The target is a plasmid stabilization protein from the Parcubacteria group.

Target sequence: MSWQVIIDNFARKQTRKIPKNDSFRIAKILEELISNPYAGDVSKMEGRDDVWRRRTGSYRIFYEVDTVRKIIYVFDIKRRTSKTY

Starting nanobody, numbered sequentially along the chain: EVQLVESGGGLVQPGGSLRLSCAASGFTFSSYWMSWVRQAPGKGLEWIGRIKLISGAKYNPSLKSLVTISRDNSKNTLYLQMNSLRAEDTATYYCARVARSGGGRGGSGVDDLDYWGQGTTVTVSS

In silico complex, binder last:
């Protein structure tokens, strides 16, 4: 059974700012989530159930997983810009 | 700047119902879990619950039967429906944003809340 991927308007706007080659890679990753929401270099967000981060190069894809309805809600896509931890 | 503005408070009879709204601006509302908290006069903060982006809400067990949290991401608005109100539900009700980094917890308390509204007052009195 496949998952429905919904991309929030904010995350969609973020992808428009991304260089073409990087945005192709990110789009491929979003397609991979349809079959497996936990594929690739993923980690769970600390302190937030059902919220995951998929890394790809300098980019991070953030999404919430609803396992009951089989929905992946992508709410942010951003580039790691600094190590200001 | 992050702003959270509650509305819908007022005087209501015991047994009545009330719906509070929280208008959010200055941040990407649809990217944050949100919470409701209340404070009765002379009392400490009481966490009511929090709502995820799409997968529902978690509630304080003592209030679960009385409240429903919902959100409309297209209107940047958080809601609190309260039913069967009693005098002890008299309080100031706050809308708050759950911090995305650091802090605890799955949002089951007040320690994880980084921005708060000014509150709206609900008085339950005959």
């Amino acid at each position: 059974m496949s998952w429905q991927v919904i991309i929030d308007n904010f995350a969609r706007k973020q992808t428009r700012k991304i260089p073409k080659n990087d945005s192709f890679r990110i789009a491929k990753i979003l397609e991979e989530l349809i079959s497996n929401p936990y594929a690739g270099d993923v980690s769970k967000m600390e302190g937030r159930d059902d919220v995951w981060r998929r890394r790809t190069g300098s980019y991070r894809i953030f999404y919430e997983v609803d396992t009951v309805r089989k929905i992946i809600y992508v709410f942010d896509i951003k580039r790691r810009t600094s190590k200001t931890y | 700047e992050v702003q959270l503005v509650e509305s819908g408070g007022g005087l209501v009879q015991p047994g009545g119902s009330l719906r509070l709204s929280c208008a959010a601006s200055g941040f990407t509302f649809s990217s944050y879990w949100m919470s409701w908290v209340r404070q009765a006069p002379g009392k400490g903060l009481e966490w009511i619950g929090r709502i995820k982006l799409i997968s529902g809400a978690k509630y304080n067990p003592s209030l679960k039967s009385l409240v429903t949290i919902s959100r409309d991401n297209s209107k940047n608005t958080l809601y609190l429906q309260m039913n069967s109100l009693r005098a002890e539900d008299t309080a100031t009700y706050y809308c708050a944003r759950v911090a995305r980094s650091g802090g605890g917890r799955g949002g089951s308390g007040v320690d994880d809340l980084d921005y708060w509204g000014q509150g709206t007052t609900v008085t339950v009195s005959s």

All structures and binding outcomes here are computed predictions, not measurements.

## Round 1: R105S

Binder Arg105, in the CDR3 loop, only grazes target Gly47. What is the predicted effect of R105S on binding?

None. The serine makes no lasting contact with the target, and the arginine probably had little to contribute. The starting design remains the running best.

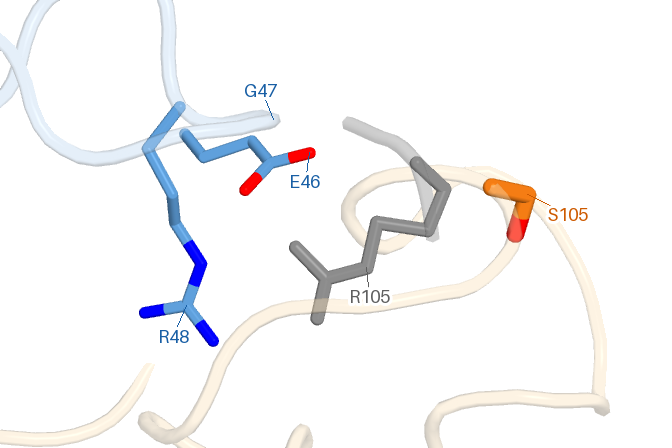
R105S near target Glu46, Gly47 and Arg48, with the old side chain in gray, the new one in orange and target residues in blue. Throughout, dashed lines are the polar contacts of just the one model drawn; some don't hold up in repeat predictions, and the text doesn't count them.

## Round 2: L53F, S55R and G104A

In the binder's CDR2, Leu53 rests against target Glu64, Tyr73 and Phe75, and Ser55 against Asp66. Both hydrogen-bond to Glu64, while binder Gly104 brushes target Gly47. Would L53F, S55R and G104A hurt the binder's grip?

Yes, they are predicted to weaken it. The variant cannot be placed reliably on the target. Larger side chains may crowd CDR2 around Glu64, but no substitution can be singled out.

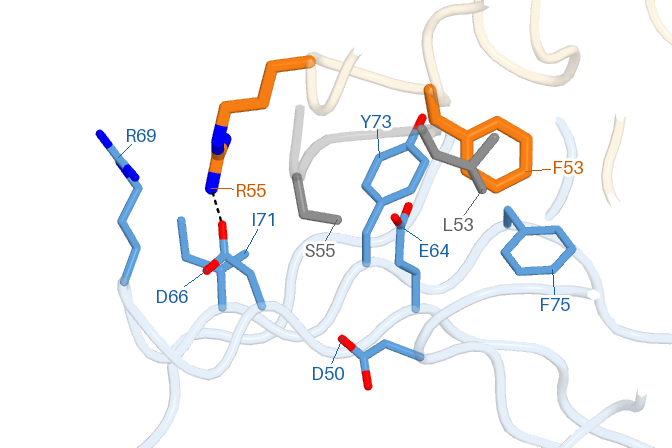
L53F and S55R with target residues including Glu64, Asp66, Tyr73 and Phe75.

## Round 3: T28S, L53K and R100L

Binder Thr28 touches target Phe10, Leu53 lies against the target's Tyr73 and Phe75 rings, and Arg100 forms a salt bridge with target Asp76. Are T28S, L53K and R100L likely to strengthen binding?

No, they probably weaken it greatly, and no dependable binding arrangement emerges. One suspect is the lysine, which brings a charge to a spot where leucine offers hydrophobic packing.

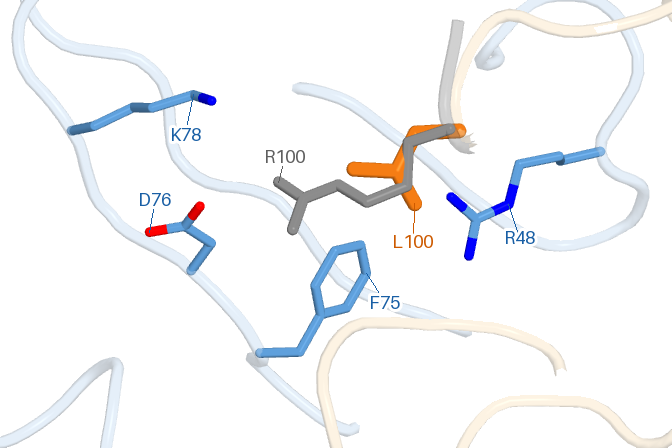
R100L, overlaid on the earlier design's pose, with target Arg48, Phe75, Asp76 and Lys78.

## Round 4: R105G

R105G removes the binder side chain that skims target Gly47. What is the expected outcome?

Probably unchanged binding. Gly105 has no persistent target contact. With arginine, serine and glycine all faring alike, this side chain appears dispensable, and the running best keeps its arginine.

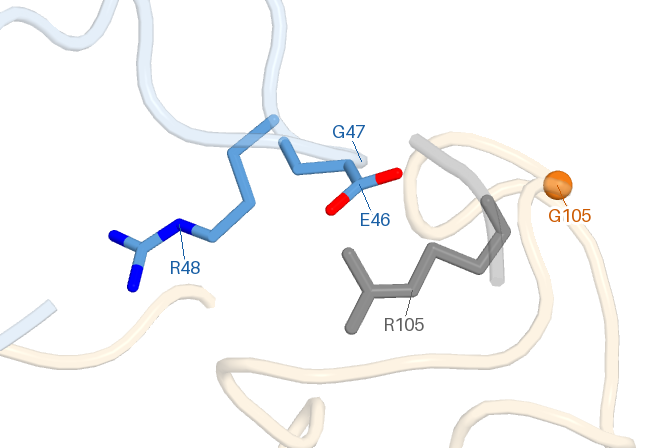
R105G beside target Glu46, Gly47 and Arg48.

## Round 5: R100N

Binder Arg100 pairs with target Asp76, but also sits near the target's positively charged Arg48 and Lys78. Does R100N reduce the predicted affinity?

No, it raises it, and this variant becomes the running best. Asn100 lies against target Arg48 and hydrogen-bonds to it. Trading charge repulsion for a neutral polar contact seems to be worth more than the lost salt bridge.

Other hydrogen bonds rearrange too. Binder Ser31 switches from target Phe75 to Arg48, binder Ser55 and Asn73 gain bonds to target Asp66 and Tyr73 respectively, and the binder's Ile54 backbone lets go of target Glu64 and Arg69.

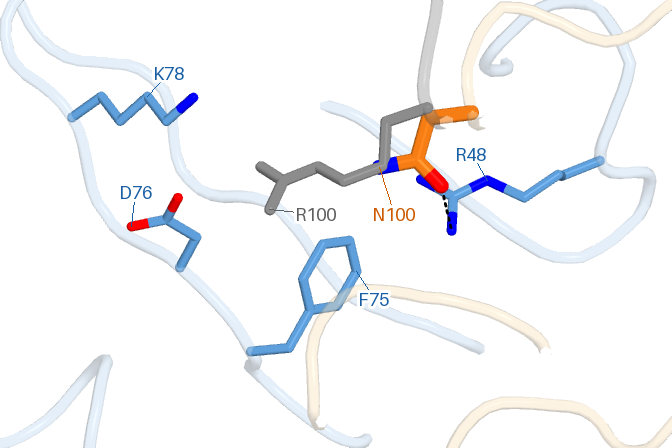
R100N among target Arg48, Phe75, Asp76 and Lys78.

## Round 6: N100D and G106S

Binder Asn100 now holds target Arg48, and binder Gly106 lightly touches target Gly47. Do N100D and G106S cost anything in binding?

Yes, predicted binding drops. Aspartate might seem a natural partner for Arg48, yet Asp100 hardly reaches it, and binder Ser31 also loses its bond to that arginine. Ser106 stays as marginal as the glycine. The looser hold on Arg48 is the likelier cause, though the substitutions are not tested separately.

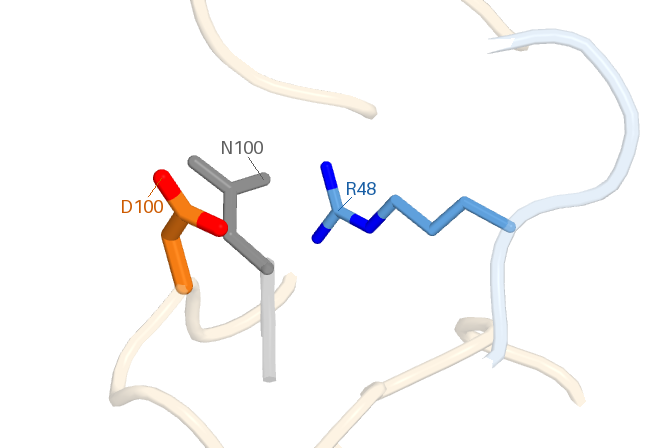
N100D next to target Arg48.

## Round 7: S31N, N100P and G106I

Binder Ser31 leans on target Phe75 and, like Asn100, hydrogen-bonds to target Arg48. Binder Gly106 skirts target Gly47. What verdict describes the predicted effect of S31N, N100P and G106I?

Decline. Asn31 keeps the serine's contacts and adds a bond to the Phe75 backbone, but Pro100 only brushes target Glu46 through Arg48, and Ile106 finds no stable partner. Proline lacks asparagine's hydrogen-bonding side chain, which may explain the loss.

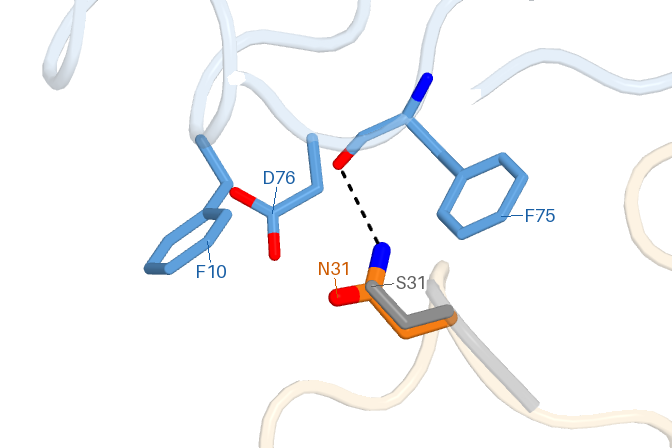
S31N with target Phe10, Phe75 and Asp76.

## Round 8: S30W

Binder Ser30, in CDR1, hydrogen-bonds to target Asp8. Would S30W loosen the binder's hold?

Yes, it is predicted to weaken binding severely, leaving the binder's placement uncertain. Tryptophan removes the serine hydroxyl and adds a large double ring, for which there is probably too little room.

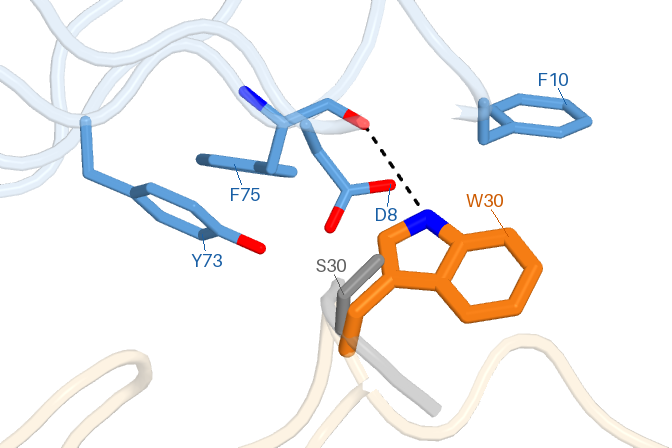
S30W with target Asp8, Phe10, Tyr73 and Phe75.

## Round 9: Y32P and L53K

Binder Tyr32 makes glancing contact with target Arg48, while Leu53 nestles against target Glu64, Tyr73 and Phe75. Are Y32P and L53K likely to tighten binding?

No, binding is probably much weaker, and the complex has no convincing geometry. Both variants carrying Lys53 fare very poorly, which fits a need for hydrophobic packing there. Proline could also be distorting CDR1.

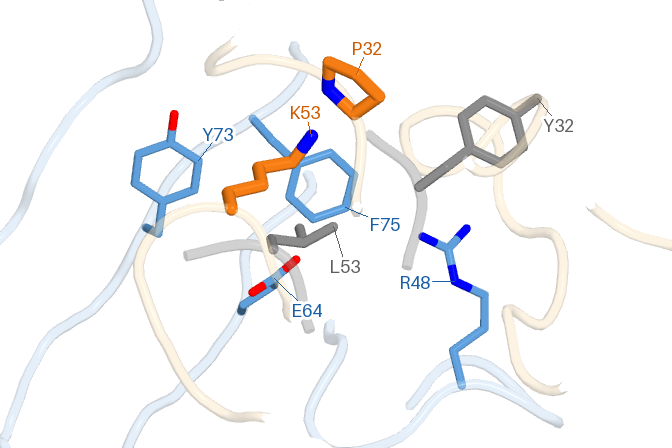
L53K and Y32P with target Arg48, Glu64, Tyr73 and Phe75.

## Round 10: S30V, K52R and L53H

Binder Ser30 bonds to target Asp8, Lys52 forms a salt bridge with target Asp50, and Leu53 meets target Tyr73 and Phe75. What should we expect from S30V, K52R and L53H?

Probably diminished binding. The binder shifts, with Val30 against target Phe10 and Phe75, and His53 against target Val51 and Phe75. Arg52 leaves Asp50 to pair with target Glu64 and bond to the backbone of Asp49 and Val65. Binder Trp33 loses its hydrogen bond to Glu64, and Ser31 its contacts with target Arg48 and Phe75. The new contacts apparently fail to repay those they displace.

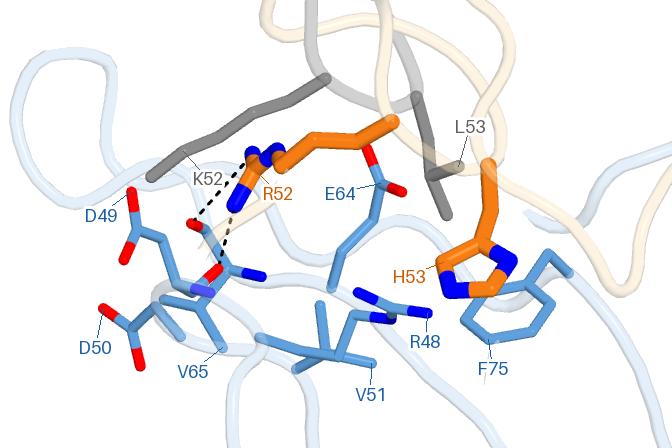
L53H and K52R with target residues including Asp49, Asp50, Val51, Glu64 and Phe75.

## Round 11: L53D, I54M and S55G

Binder Leu53 and Ile54 together cover target Ile71, Tyr73 and Phe75, while Ser55 hydrogen-bonds to target Asp66 and Arg69. Do L53D, I54M and S55G lower the modelled affinity?

Yes, sharply, and no trustworthy pose is found. Aspartate would put a negative charge beside target Glu64 and the aromatic rings, and glycine removes a hydroxyl. Either could contribute, as could the more flexible methionine.

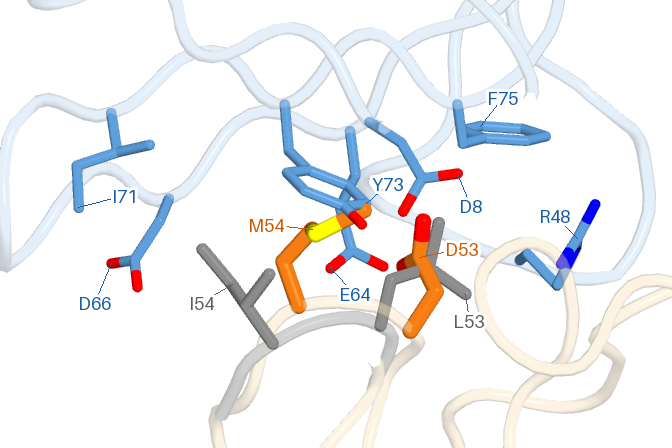
L53D and I54M, overlaid on the earlier design's pose, with target residues including Glu64, Ile71, Tyr73 and Phe75.

## Round 12: S31L, S55W and G102N

Binder Ser31 contacts target Arg48 and Phe75, Ser55 bonds to target Asp66 and Arg69, and Gly102 grazes target Glu46 and Gly47. Is there a binding cost to S31L, S55W and G102N?

Yes, a large one is predicted. With the binder's position unresolved, contacts cannot explain it. All the substitutions enlarge small residues, so crowding is plausible.

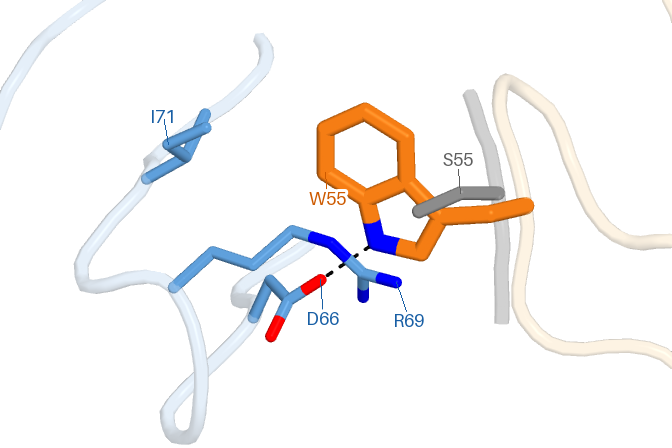
S55W beside target Asp66, Arg69 and Ile71.

## Round 13: S30G, S31G and L53I

Binder Ser30 bonds to target Asp8, Ser31 touches target Arg48 and Phe75, and Leu53 sits against target Glu64, Tyr73 and Phe75. What do S30G, S31G and L53I bring to predicted binding?

Improvement. All three enter the running best. Gly30 gives up the Asp8 bond, Gly31 keeps the backbone bond to Arg48, and Ile53 preserves the leucine's contacts. Next door, binder Ile54 regains its backbone bond to Glu64 and settles against target Glu64 and Asp66, although binder Lys52, Ser55 and Asn73 shed some contact.

A slimmer CDR1 and a differently branched residue at 53 may let CDR2 seat better, but the credit cannot be divided. The Asp8 bond looks expendable, which points to bulk as the trouble with S30W.

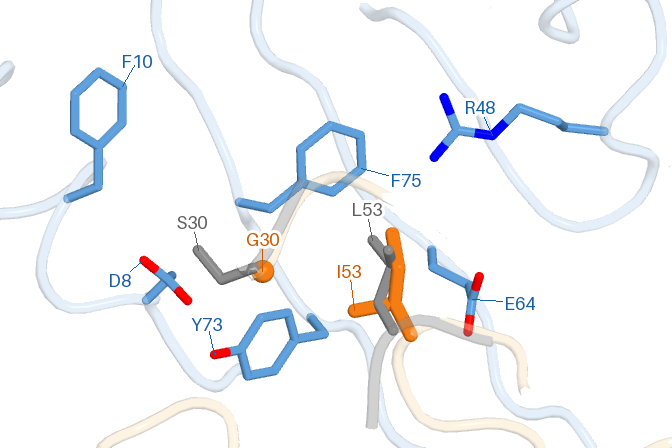
L53I and S30G with target residues including Asp8, Glu64, Tyr73 and Phe75.

## Round 14: I54F and N100S

Binder Ile54 fits against target Glu64, Asp66, Ile71 and Tyr73, and Asn100 bonds to target Arg48. Would I54F and N100S hurt the grip?

Yes, weaker binding is expected. Phe54 retains the backbone bonds to target Glu64 and Arg69, but its packing moves from Glu64 and Asp66 to the target's Ile6 and Arg69. Ser100 scarcely meets Arg48, echoing aspartate and proline at that position. Either change could be responsible.

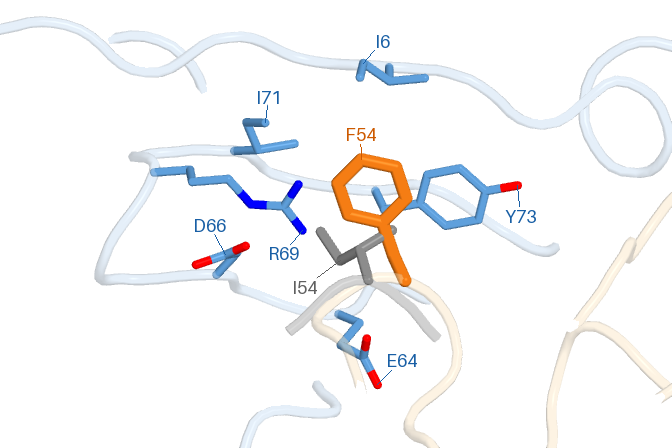
I54F with target Ile6, Glu64, Asp66, Arg69, Ile71 and Tyr73.

## Round 15: I53P

Binder Ile53 presses on target Tyr73 and Phe75 while its backbone hydrogen-bonds to target Glu64. Is I53P likely to strengthen binding?

No, it probably weakens it drastically, and the binder finds no well-defined seat. Proline has no backbone NH to donate to Glu64 and restricts the loop's shape, so a nonpolar side chain alone appears insufficient here.

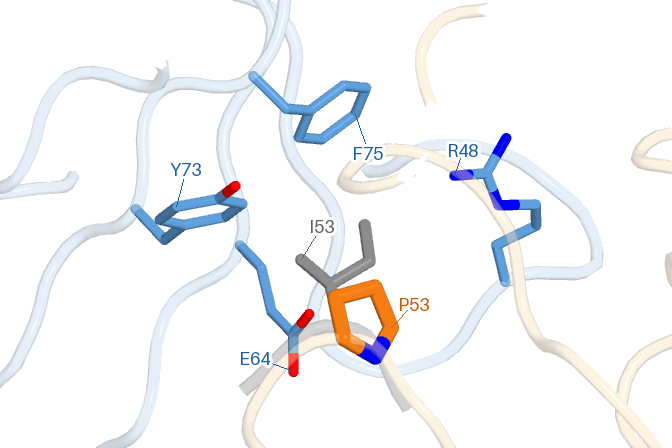
I53P with target Arg48, Glu64, Tyr73 and Phe75.

## Round 16: G31E and G102S

Binder Gly31 bonds through its backbone to target Arg48, and Gly102 just reaches target Glu46. What is the expected result of G31E and G102S?

Probably much poorer binding, with no reliable structure to inspect. Glutamate may be too large for the space near target Phe75 or be repelled by target Asp76, though the serine could matter too.

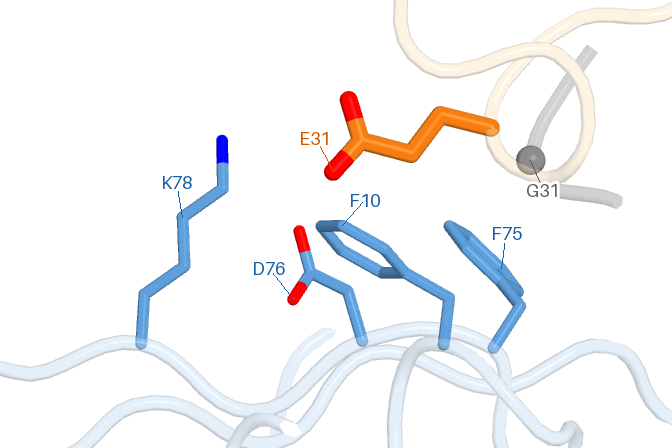
G31E with target Phe10, Phe75, Asp76 and Lys78.

## Round 17: G31E and W33R

Binder Gly31 bonds to target Arg48. Binder Trp33 lies against that arginine and target Val51, and hydrogen-bonds to target Glu64. Do G31E and W33R reduce the computed affinity?

Yes, greatly, and the binding geometry is again uncertain. Glu31 is common to this round and the previous one, but W33R has its own likely drawback: it replaces a broad aromatic surface with a positive charge near Arg48.

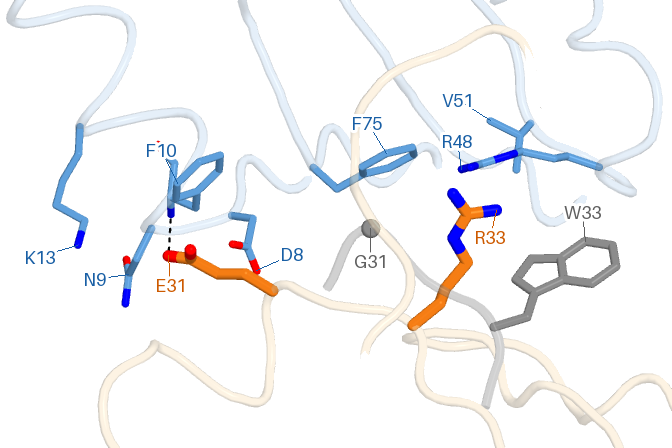
W33R and G31E with target residues including Phe10, Arg48, Val51 and Phe75.

## Round 18: T28S and Y32E

Binder Thr28 rests on target Phe10, and Tyr32 only skims target Arg48. Do T28S and Y32E cost any binding?

No, predicted binding improves, and both join the running best. Ser28 keeps the Phe10 contact, while Glu32 forms a salt bridge with Arg48. That arginine also trades its hydrogen bond to the binder's Gly31 backbone for one to the Val98 backbone. The new charge pair is a plausible explanation, although Y32E is not tested alone.

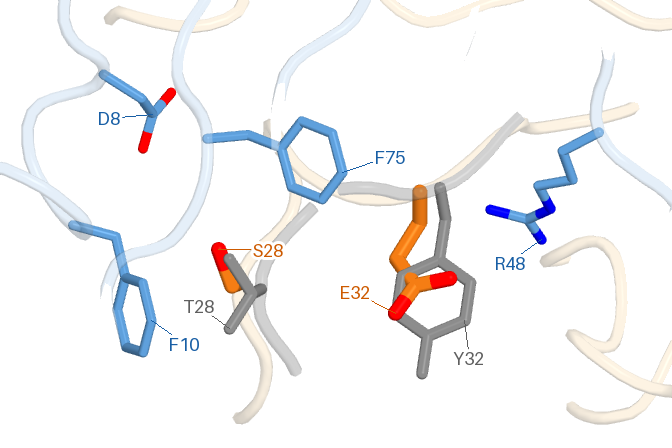
T28S and Y32E with target Asp8, Phe10, Arg48 and Phe75.

## Round 19: G31S and K52R

Binder Gly31 now only brushes target Arg48 and Phe75, and Lys52 pairs with target Asp50. What verdict sums up the predicted effect of G31S and K52R?

Decline. It is a steep one, and the variant cannot be positioned with confidence. Arg52 may upset the Asp50 pairing, as it seems to in round 10. Serine is tolerated at 31 in earlier designs, but might fit less well in the altered CDR1.

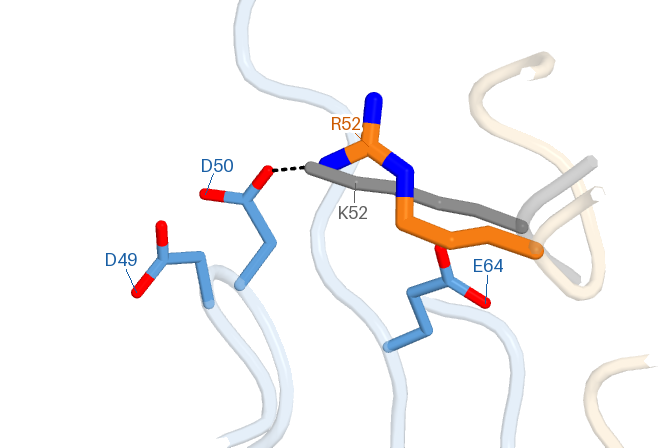
K52R with target Asp49, Asp50 and Glu64.

## What this target wants from a binder

The best design overall comes from round 18 and carries T28S, S30G, S31G, Y32E, L53I and R100N. Its predicted binding is far better than the starting design's, with moderate confidence in the modelled interface.

Final sequence: EVQLVESGGGLVQPGGSLRLSCAASGFSFGGEWMSWVRQAPGKGLEWIGRIKIISGAKYNPSLKSLVTISRDNSKNTLYLQMNSLRAEDTATYYCARVANSGGGRGGSGVDDLDYWGQGTTVTVSS

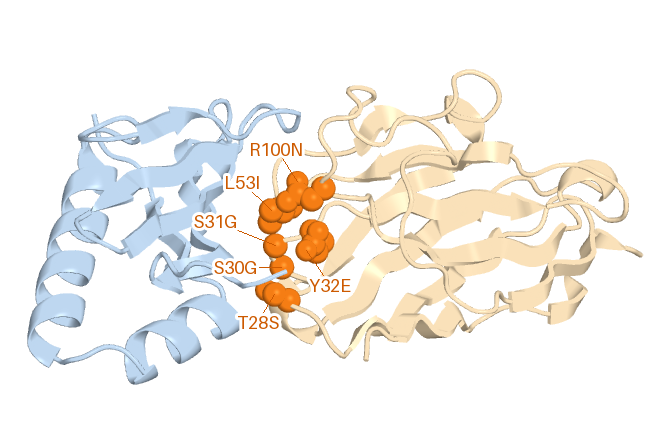
The final complex, with the target in pale blue, the binder in pale orange and side chains that differ from the start as orange spheres.

The predictions favor a CDR2 that combines hydrophobic packing with backbone hydrogen bonds. Isoleucines at binder positions 53 and 54 cover target Ile71, Tyr73 and Phe75, while the backbone from 53 to 55 and the small Ser55 side chain bond to target Glu64. Beside them, binder Lys52 supplies a salt bridge to target Asp50.

They also favor surrounding target Arg48 with complementary partners: a negatively charged glutamate at binder position 32, an aromatic tryptophan at 33 and a neutral, polar asparagine at 100. Small residues suit binder positions 28, 30 and 31, and the side chain at 105 seems to matter little.

The clearest things to avoid in the binder, each tested alone, are tryptophan at 30, proline at 53 and arginine at 100. Variants with combined substitutions also argue, less firmly, against charge at 53, arginine at 52, large residues at 31 or 55, and replacements at 100 that let go of target Arg48.